Tuning a minibinder against a virion structural protein

The target is a virion structural protein: MAVTIKRLAQAALSASVTTRYTAPAGATAQVTEIYLVNTGTTERKVSIYQGGAANGNMIINGLAIEPGGSVIIQDTKIVIAASQVLAAKQDVGTDITMTVYGVEEV

The starting binder is: EEEEEIEVNMPPPDEELAFFDRVLASGNYTGDPEAIARLMADRRADLEQEAEEAPDDDDGGRRKRKLKIRRIPPEQ

Predicted structure:
Amino acid sequence: MAVTIKRLAQAALSASVTTRYTAPAGATAQVTEIYLVNTGTTERKVSIYQGGAANGNMIINGLAIEPGGSVIIQDTKIVIAASQVLAAKQDVGTDITMTVYGVEEV
Amino acid sequence: EEEEEIEVNMPPPDEELAFFDRVLASGNYTGDPEAIARLMADRRADLEQEAEEAPDDDDGGRRKRKLKIRRIPPEQ
Repeated sequence: MAVTIKRLAQAALSASVTTRYTAPAGATAQVTEIYLVNTGTTERKVSIYQGGAANGNMIINGLAIEPGGSVIIQDTKIVIAASQVLAAKQDVGTDITMTVYGVEEV
Repeated sequence: EEEEEIEVNMPPPDEELAFFDRVLASGNYTGDPEAIARLMADRRADLEQEAEEAPDDDDGGRRKRKLKIRRIPPEQ
């Protein structure tokens, strides 16, 4: 069993809920921090999903991020079980960059 | 630029606590083992305290939890 602290994912969001990180088979991950950067000129709202991409998986709904600003979600303790996912979207556009850090236990 | 808390709707913390218990018991870390063990122990203690303080809302097994966020405004 090995425990690694690493960047789990980094990508621009889109207006559709899309998988951003999938825990490997045989592994469990914990998300420790999520960075959200609005590179655009319009306020955007971010939604984040744990364990799946359905509305029942939504854990954050419409977190506002001011244009040109950043939000750091600290110390999340969100667990992603083996083969499950962390998914996300923004309300409009593709100008939010989401970076996810965490711990993988294999 | 200030820390604030947001309210989120998450499942009960059982899996998160079990994850911390497994990590702390394993002792096999791929980085600085003392630093990693301290970080995981601190995070477990915080989660256990939050779980004890959780609201009494029984919303389909989901519980309201508070997450800390930091907002960094755009440069002027």

All structures and binding effects here are computed, and none has been tested in the lab.

Problem: What do p.Leu39Ile and p.Arg70Lys do to the starting binder?

Solution: Predicted affinity is essentially unchanged, so the starting design remains the current lead. Binder position 39 hardly reaches the target with either residue. Position 70 pairs with target Ile72 through a backbone hydrogen bond, which lysine preserves.

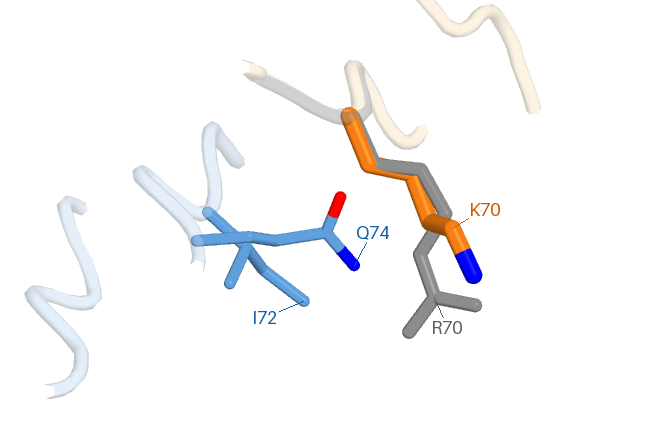
Binder p.Arg70Lys near target Ile72 and Gln74, with the old side chain gray, the new one orange and target residues blue. Each close-up shows one of several predicted models, with close polar atoms joined by dashes; the discussion ignores those that don't recur across predictions.

Problem: How does a mutant with p.Glu16Ala, p.Thr30Val and p.Arg43Gln fare?

Solution: Predicted affinity increases, making this the current lead. In the binder's second helix, Gln43 replaces a salt bridge to target Asp75 with a hydrogen bond and rests against target Lys77. Binder Ala16 largely withdraws from target Val79, while binder Val30 loses threonine's side-chain hydrogen bonds but stays paired with the backbone of target Val3. No single substitution can take the credit.

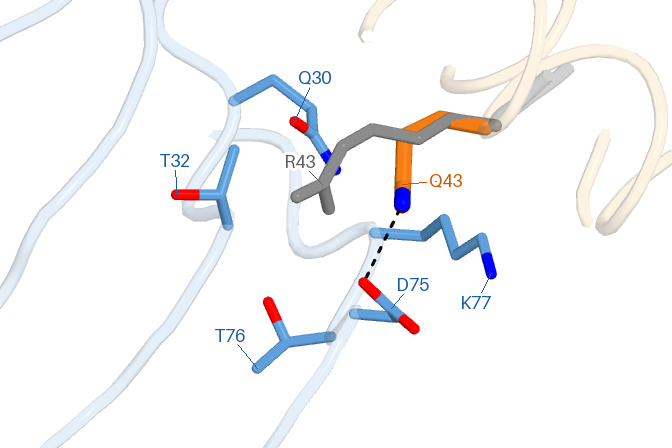
Binder p.Arg43Gln beside target Thr32, Asp75 and Lys77.

Problem: What about p.Lys68Arg and p.Ile69Val in the second strand?

Solution: The predicted effect is neutral, and neither is kept. Binder Arg68 adds a salt bridge to target Asp75 with no evident net benefit, and the smaller Val69 still reaches target Val71 and Ile73.

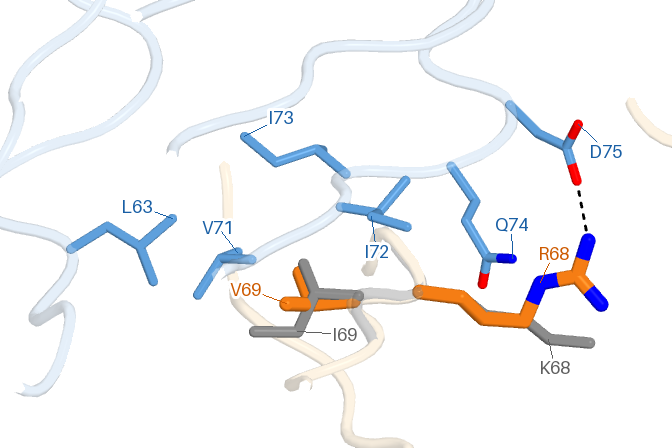
Binder p.Lys68Arg and p.Ile69Val along target Val71 through Asp75.

Problem: What follows from p.Arg22His, p.Val23Met and p.Gln43Glu?

Solution: The modelled interaction gets weaker, so the current lead stays. Binder His22 trades a salt bridge to target Glu105 for a hydrogen bond, and binder Met23 loses touch with that glutamate. Binder Glu43 pairs with target Lys77 but sits near target Asp75, where repulsion may offset the attraction.

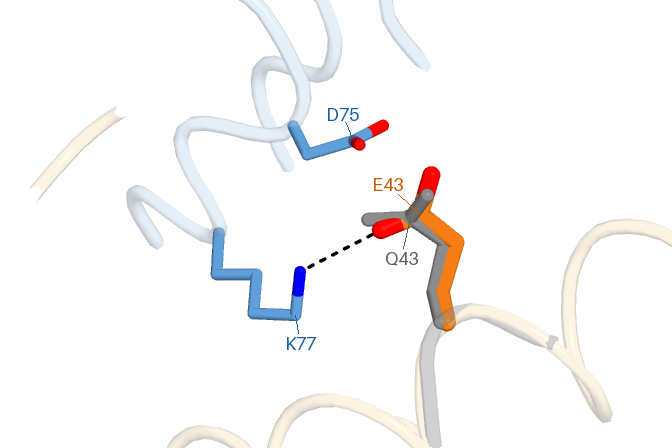
Binder p.Gln43Glu with target Asp75 and Lys77.

Problem: Where does a mutant with p.Val8Ala, p.Phe20Tyr and p.Ile69Val rank?

Solution: It ranks better and becomes the current lead. In the binder's first helix, Tyr20 keeps a ring against target Gln30 and adds a hydrogen bond to it, a plausible but unisolated source of the gain. Binder Ala8 only grazes target Ile60, which binder Ile6 now contacts, and binder Val69 retains target Ile73 while losing Val71.

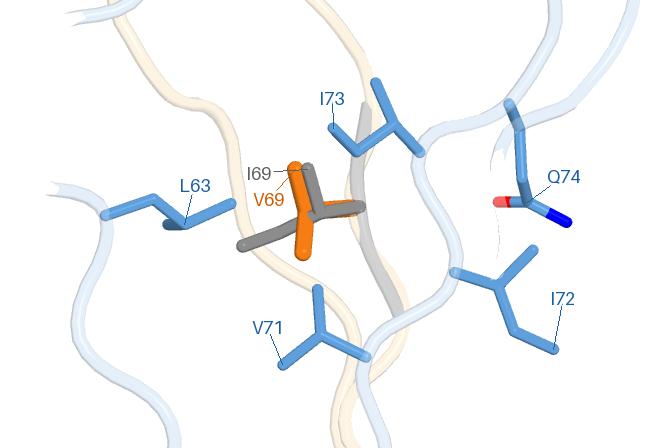
Binder p.Ile69Val near target Leu63, Val71 and Ile73.

Problem: What happens with p.Glu15Ala, p.Ala16Glu and p.Val69Ile?

Solution: Predicted affinity decreases, and the mutant is dropped. Binder Ala15 mostly lets go of target Val79. Yet binder Glu16 meets target Lys77 and Val79, and binder Ile69 regains target Val71, so the contacts offer no clear explanation.

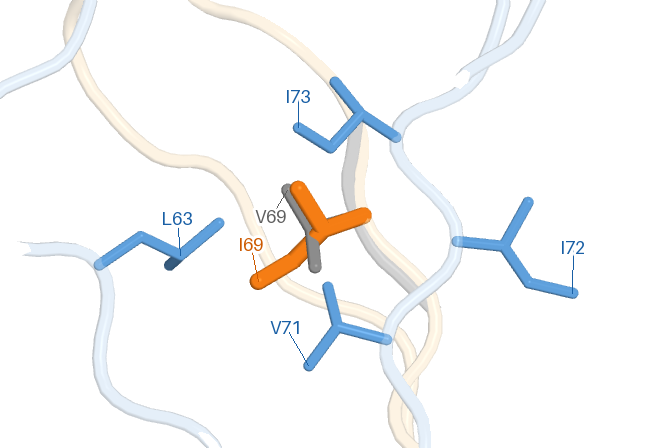
Binder p.Val69Ile near target Leu63, Val71 and Ile73.

Problem: How do p.Phe19Asn, p.Val23Tyr and p.Tyr29Phe affect the design?

Solution: They are predicted to diminish binding and are set aside. Binder Phe19 spans target Thr28, Gln30 and Val103, whereas asparagine holds only Gln30. Binder Tyr23 reaches much of that surface, apparently without making up for the lost ring. Binder Phe29 stays on target Val3.

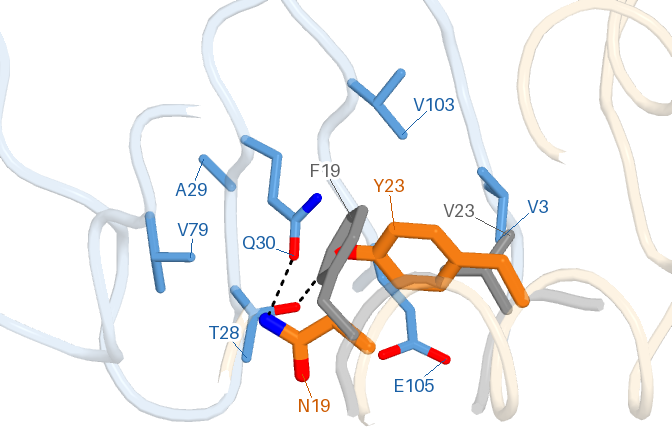
Binder p.Val23Tyr and p.Phe19Asn among target Val3, Thr28, Gln30 and Val103.

Problem: What if p.Phe19Asn comes with p.Glu7Ile and p.Ala8Phe?

Solution: This mutant ranks far worse and is discarded. Binder Phe8 settles against target Ile59 and Ile60, while binder Ile7 remains peripheral. Binder Asn19 again lacks contact with target Val103, and hydrogen bonds from binder Asn9 and Tyr20 disappear. Both Asn19 mutants suggest that the aromatic ring matters, though neither isolates it.

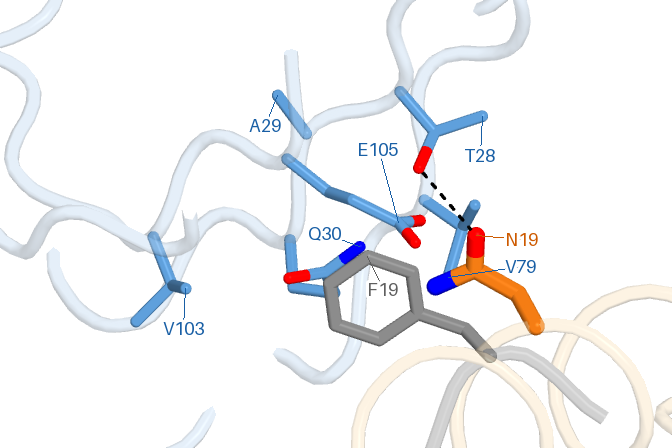
Binder p.Phe19Asn facing target Thr28, Gln30, Val79 and Val103.

Problem: What comes of pairing p.Tyr29Phe with p.Gln43Tyr?

Solution: The modelled interaction gets much stronger, and both join the current lead. Binder Tyr43 lies across target Gln30, Thr32, Asp75 and Lys77 while keeping a hydrogen bond to Asp75. A broad, uncharged ring with a polar tip seems to suit this mixed surface. Binder Phe29 keeps the contact with target Val3 and may also contribute.

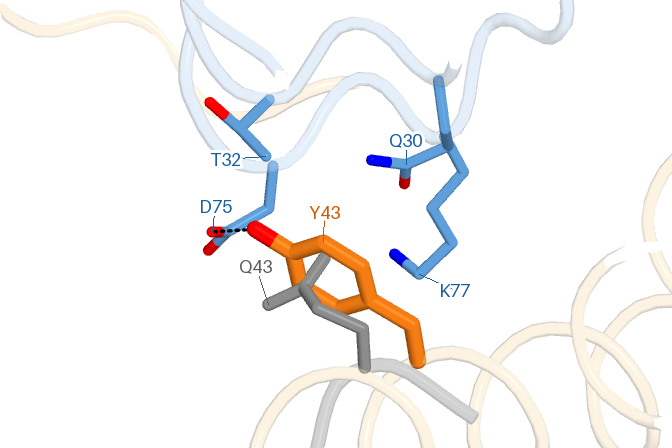
Binder p.Gln43Tyr with target Gln30, Thr32, Asp75 and Lys77.

Problem: How does the binder respond to p.Ile36Asp and p.Arg70Ile?

Solution: Predicted affinity decreases sharply, leaving the current lead in place. Binder Asp36 puts a charge against hydrophobic target Ile5, probably a costly mismatch. Binder Ile70 keeps its backbone bond to target Ile72, but its side chain shifts to target Gln74.

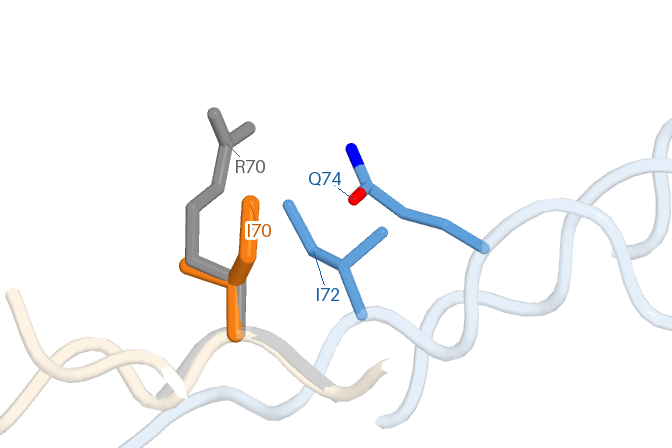
Binder p.Arg70Ile beside target Ile72 and Gln74.

Problem: What is the effect of p.Ile36Asn, p.Val69Leu and p.Pro73Glu?

Solution: The predicted effect is strongly negative, and none is retained. Binder Leu69 gains contact with target Val71. However, binder Asn36 offers target Ile5 a polar partner, and binder Glu73 approaches the like-charged target Glu66. Either could be unfavorable.

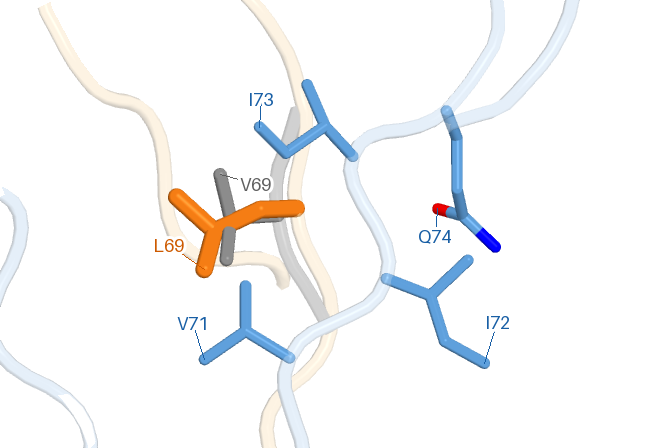
Binder p.Val69Leu along target Val71 through Gln74.

Problem: Where do p.Phe29Ala and p.Val69Ser take the design?

Solution: The modelled interaction gets much weaker, so both are dropped. Binder Ala29 still meets target Val3, though with a far smaller side chain, and binder Ser69 only brushes target Ile73. Reduced hydrophobic burial is a likely cause.

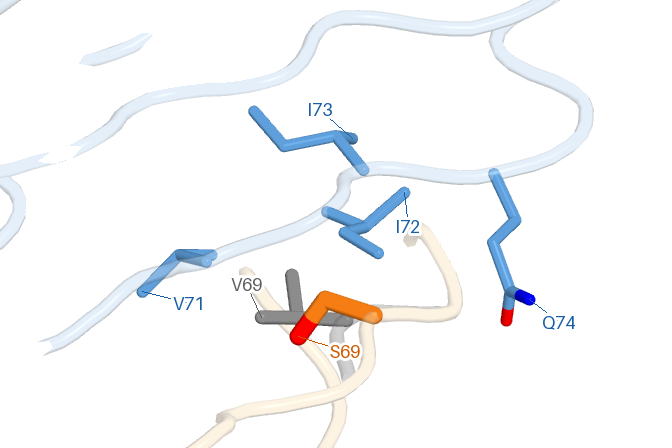
Binder p.Val69Ser along target Val71 through Gln74.

Problem: How about p.Phe29Thr with p.Ile72Lys?

Solution: The pair is predicted to diminish binding greatly and is not kept. Binder Lys72 preserves the backbone bond to target Ser70 but loses side-chain packing against target Ser70 and Ile72. Binder Thr29 still touches target Val3, although removing the ring may matter too.

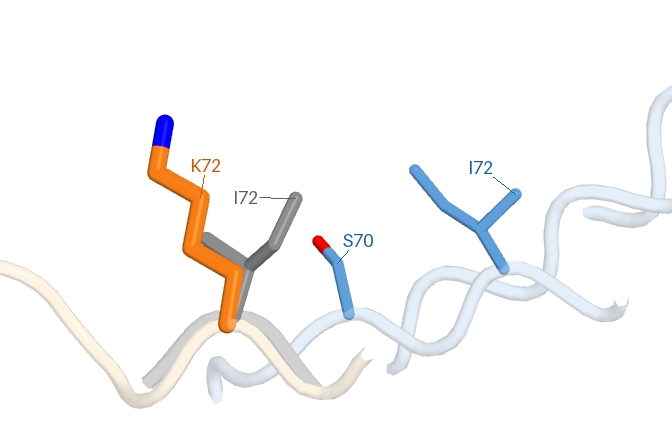
Binder p.Ile72Lys opposite target Ser70 and Ile72.

Problem: What do p.Asn9Phe, p.Pro11Asn and p.Ile36Met do together?

Solution: The mutant ranks far worse, and the current lead stands. Binder Phe9 maintains backbone pairing with target Ile59, but binder Asn11 loses target Gln50 and binder Met36 leaves target Ile5. Hydrophobicity alone may be insufficient at position 36.

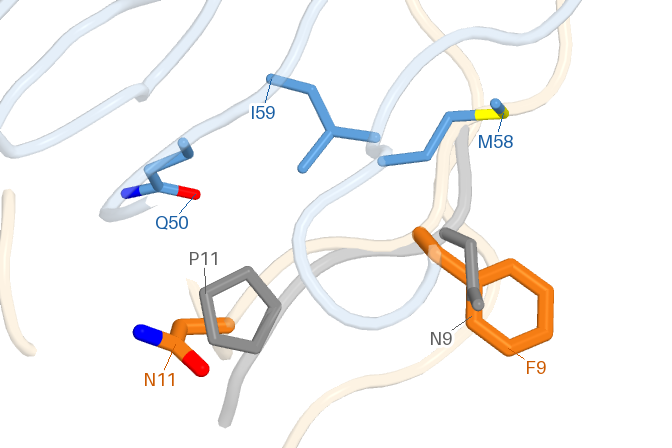
Binder p.Asn9Phe and p.Pro11Asn near target Gln50, Met58 and Ile59.

Problem: What results from p.Val30Glu, p.Tyr43Ala and p.Lys68Tyr?

Solution: Predicted affinity decreases, and the mutant is set aside. Binder positions 30 and 68 keep their backbone bonds. Binder Ala43 retains only target Lys77 from the patch tyrosine covers, making the missing ring and hydroxyl the likeliest explanation.

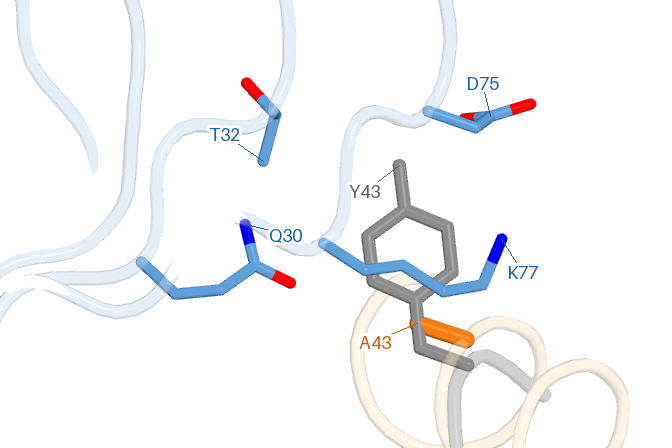
Binder p.Tyr43Ala with target Gln30, Thr32, Asp75 and Lys77.

Problem: How do p.Ser26Glu, p.Ile36Val and p.Ile72Val compare with the current lead?

Solution: Their predicted effect is negative, so none carries forward. Binder Glu26 stays at the fringe near target Met1, and binder Val36 still meets target Ile5. Binder Val72 keeps its backbone bond but seems too short to nestle against target Ser70 and Ile72.

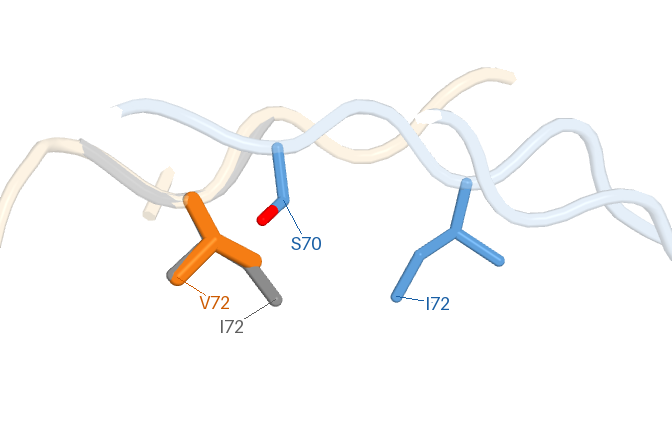
Binder p.Ile72Val opposite target Ser70 and Ile72.

Problem: What happens with p.Tyr20Gln, p.Tyr43Val and p.Asp46Ile?

Solution: Predicted affinity decreases steeply, and the mutant is discarded. Binder Gln20 hydrogen-bonds to target Gln30 without tyrosine's packing, and binder Val43 scarcely reaches the target. Binder Ile46 contacts target Asp75 and Lys77, but apparently cannot compensate for the lost rings.

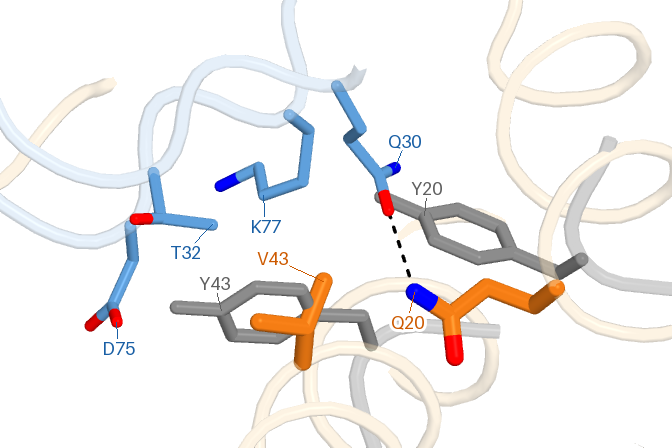
Binder p.Tyr43Val and p.Tyr20Gln around target Gln30, Thr32, Asp75 and Lys77.

The best design overall carries p.Val8Ala, p.Glu16Ala, p.Phe20Tyr, p.Tyr29Phe, p.Thr30Val, p.Arg43Tyr and p.Ile69Val. It ranks far better than the start, and its interface is predicted with confidence.

Its sequence is: EEEEEIEANMPPPDEALAFYDRVLASGNFVGDPEAIARLMADYRADLEQEAEEAPDDDDGGRRKRKLKVRRIPPEQ

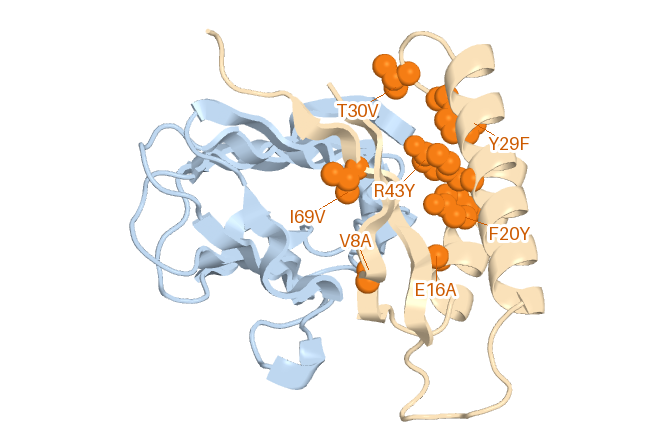
The final complex, with the target pale blue, the binder pale orange and side chains that differ from the start as orange spheres.

Because substitutions always come in groups, preferences at single positions are inferences. The predictions favor aromatic side chains on the binder's helices: Phe19 over target Thr28, Val79 and Val103, Tyr20 bonded to target Gln30, and Tyr43 spread from target Gln30 to Asp75 and Lys77. They also favor hydrophobic partners for the target's N-terminal strand, with binder Phe29 on target Val3 and binder Ile36 on target Ile5. Nearby, binder Arg22 complements target Glu105.

Backbone pairing positions binder Asn9, Asn28, Val30 and the second strand, but side chains still appear to matter. On that strand, the models favor binder Val69 against target Ile73 and binder Ile72 against target Ser70 and Ile72. They argue against removing the rings at binder positions 19, 20, 29 and 43, putting polar residues at 36, 69 or 72, shortening binder Ile72, and adding acidic side chains beside target Glu66 or Asp75.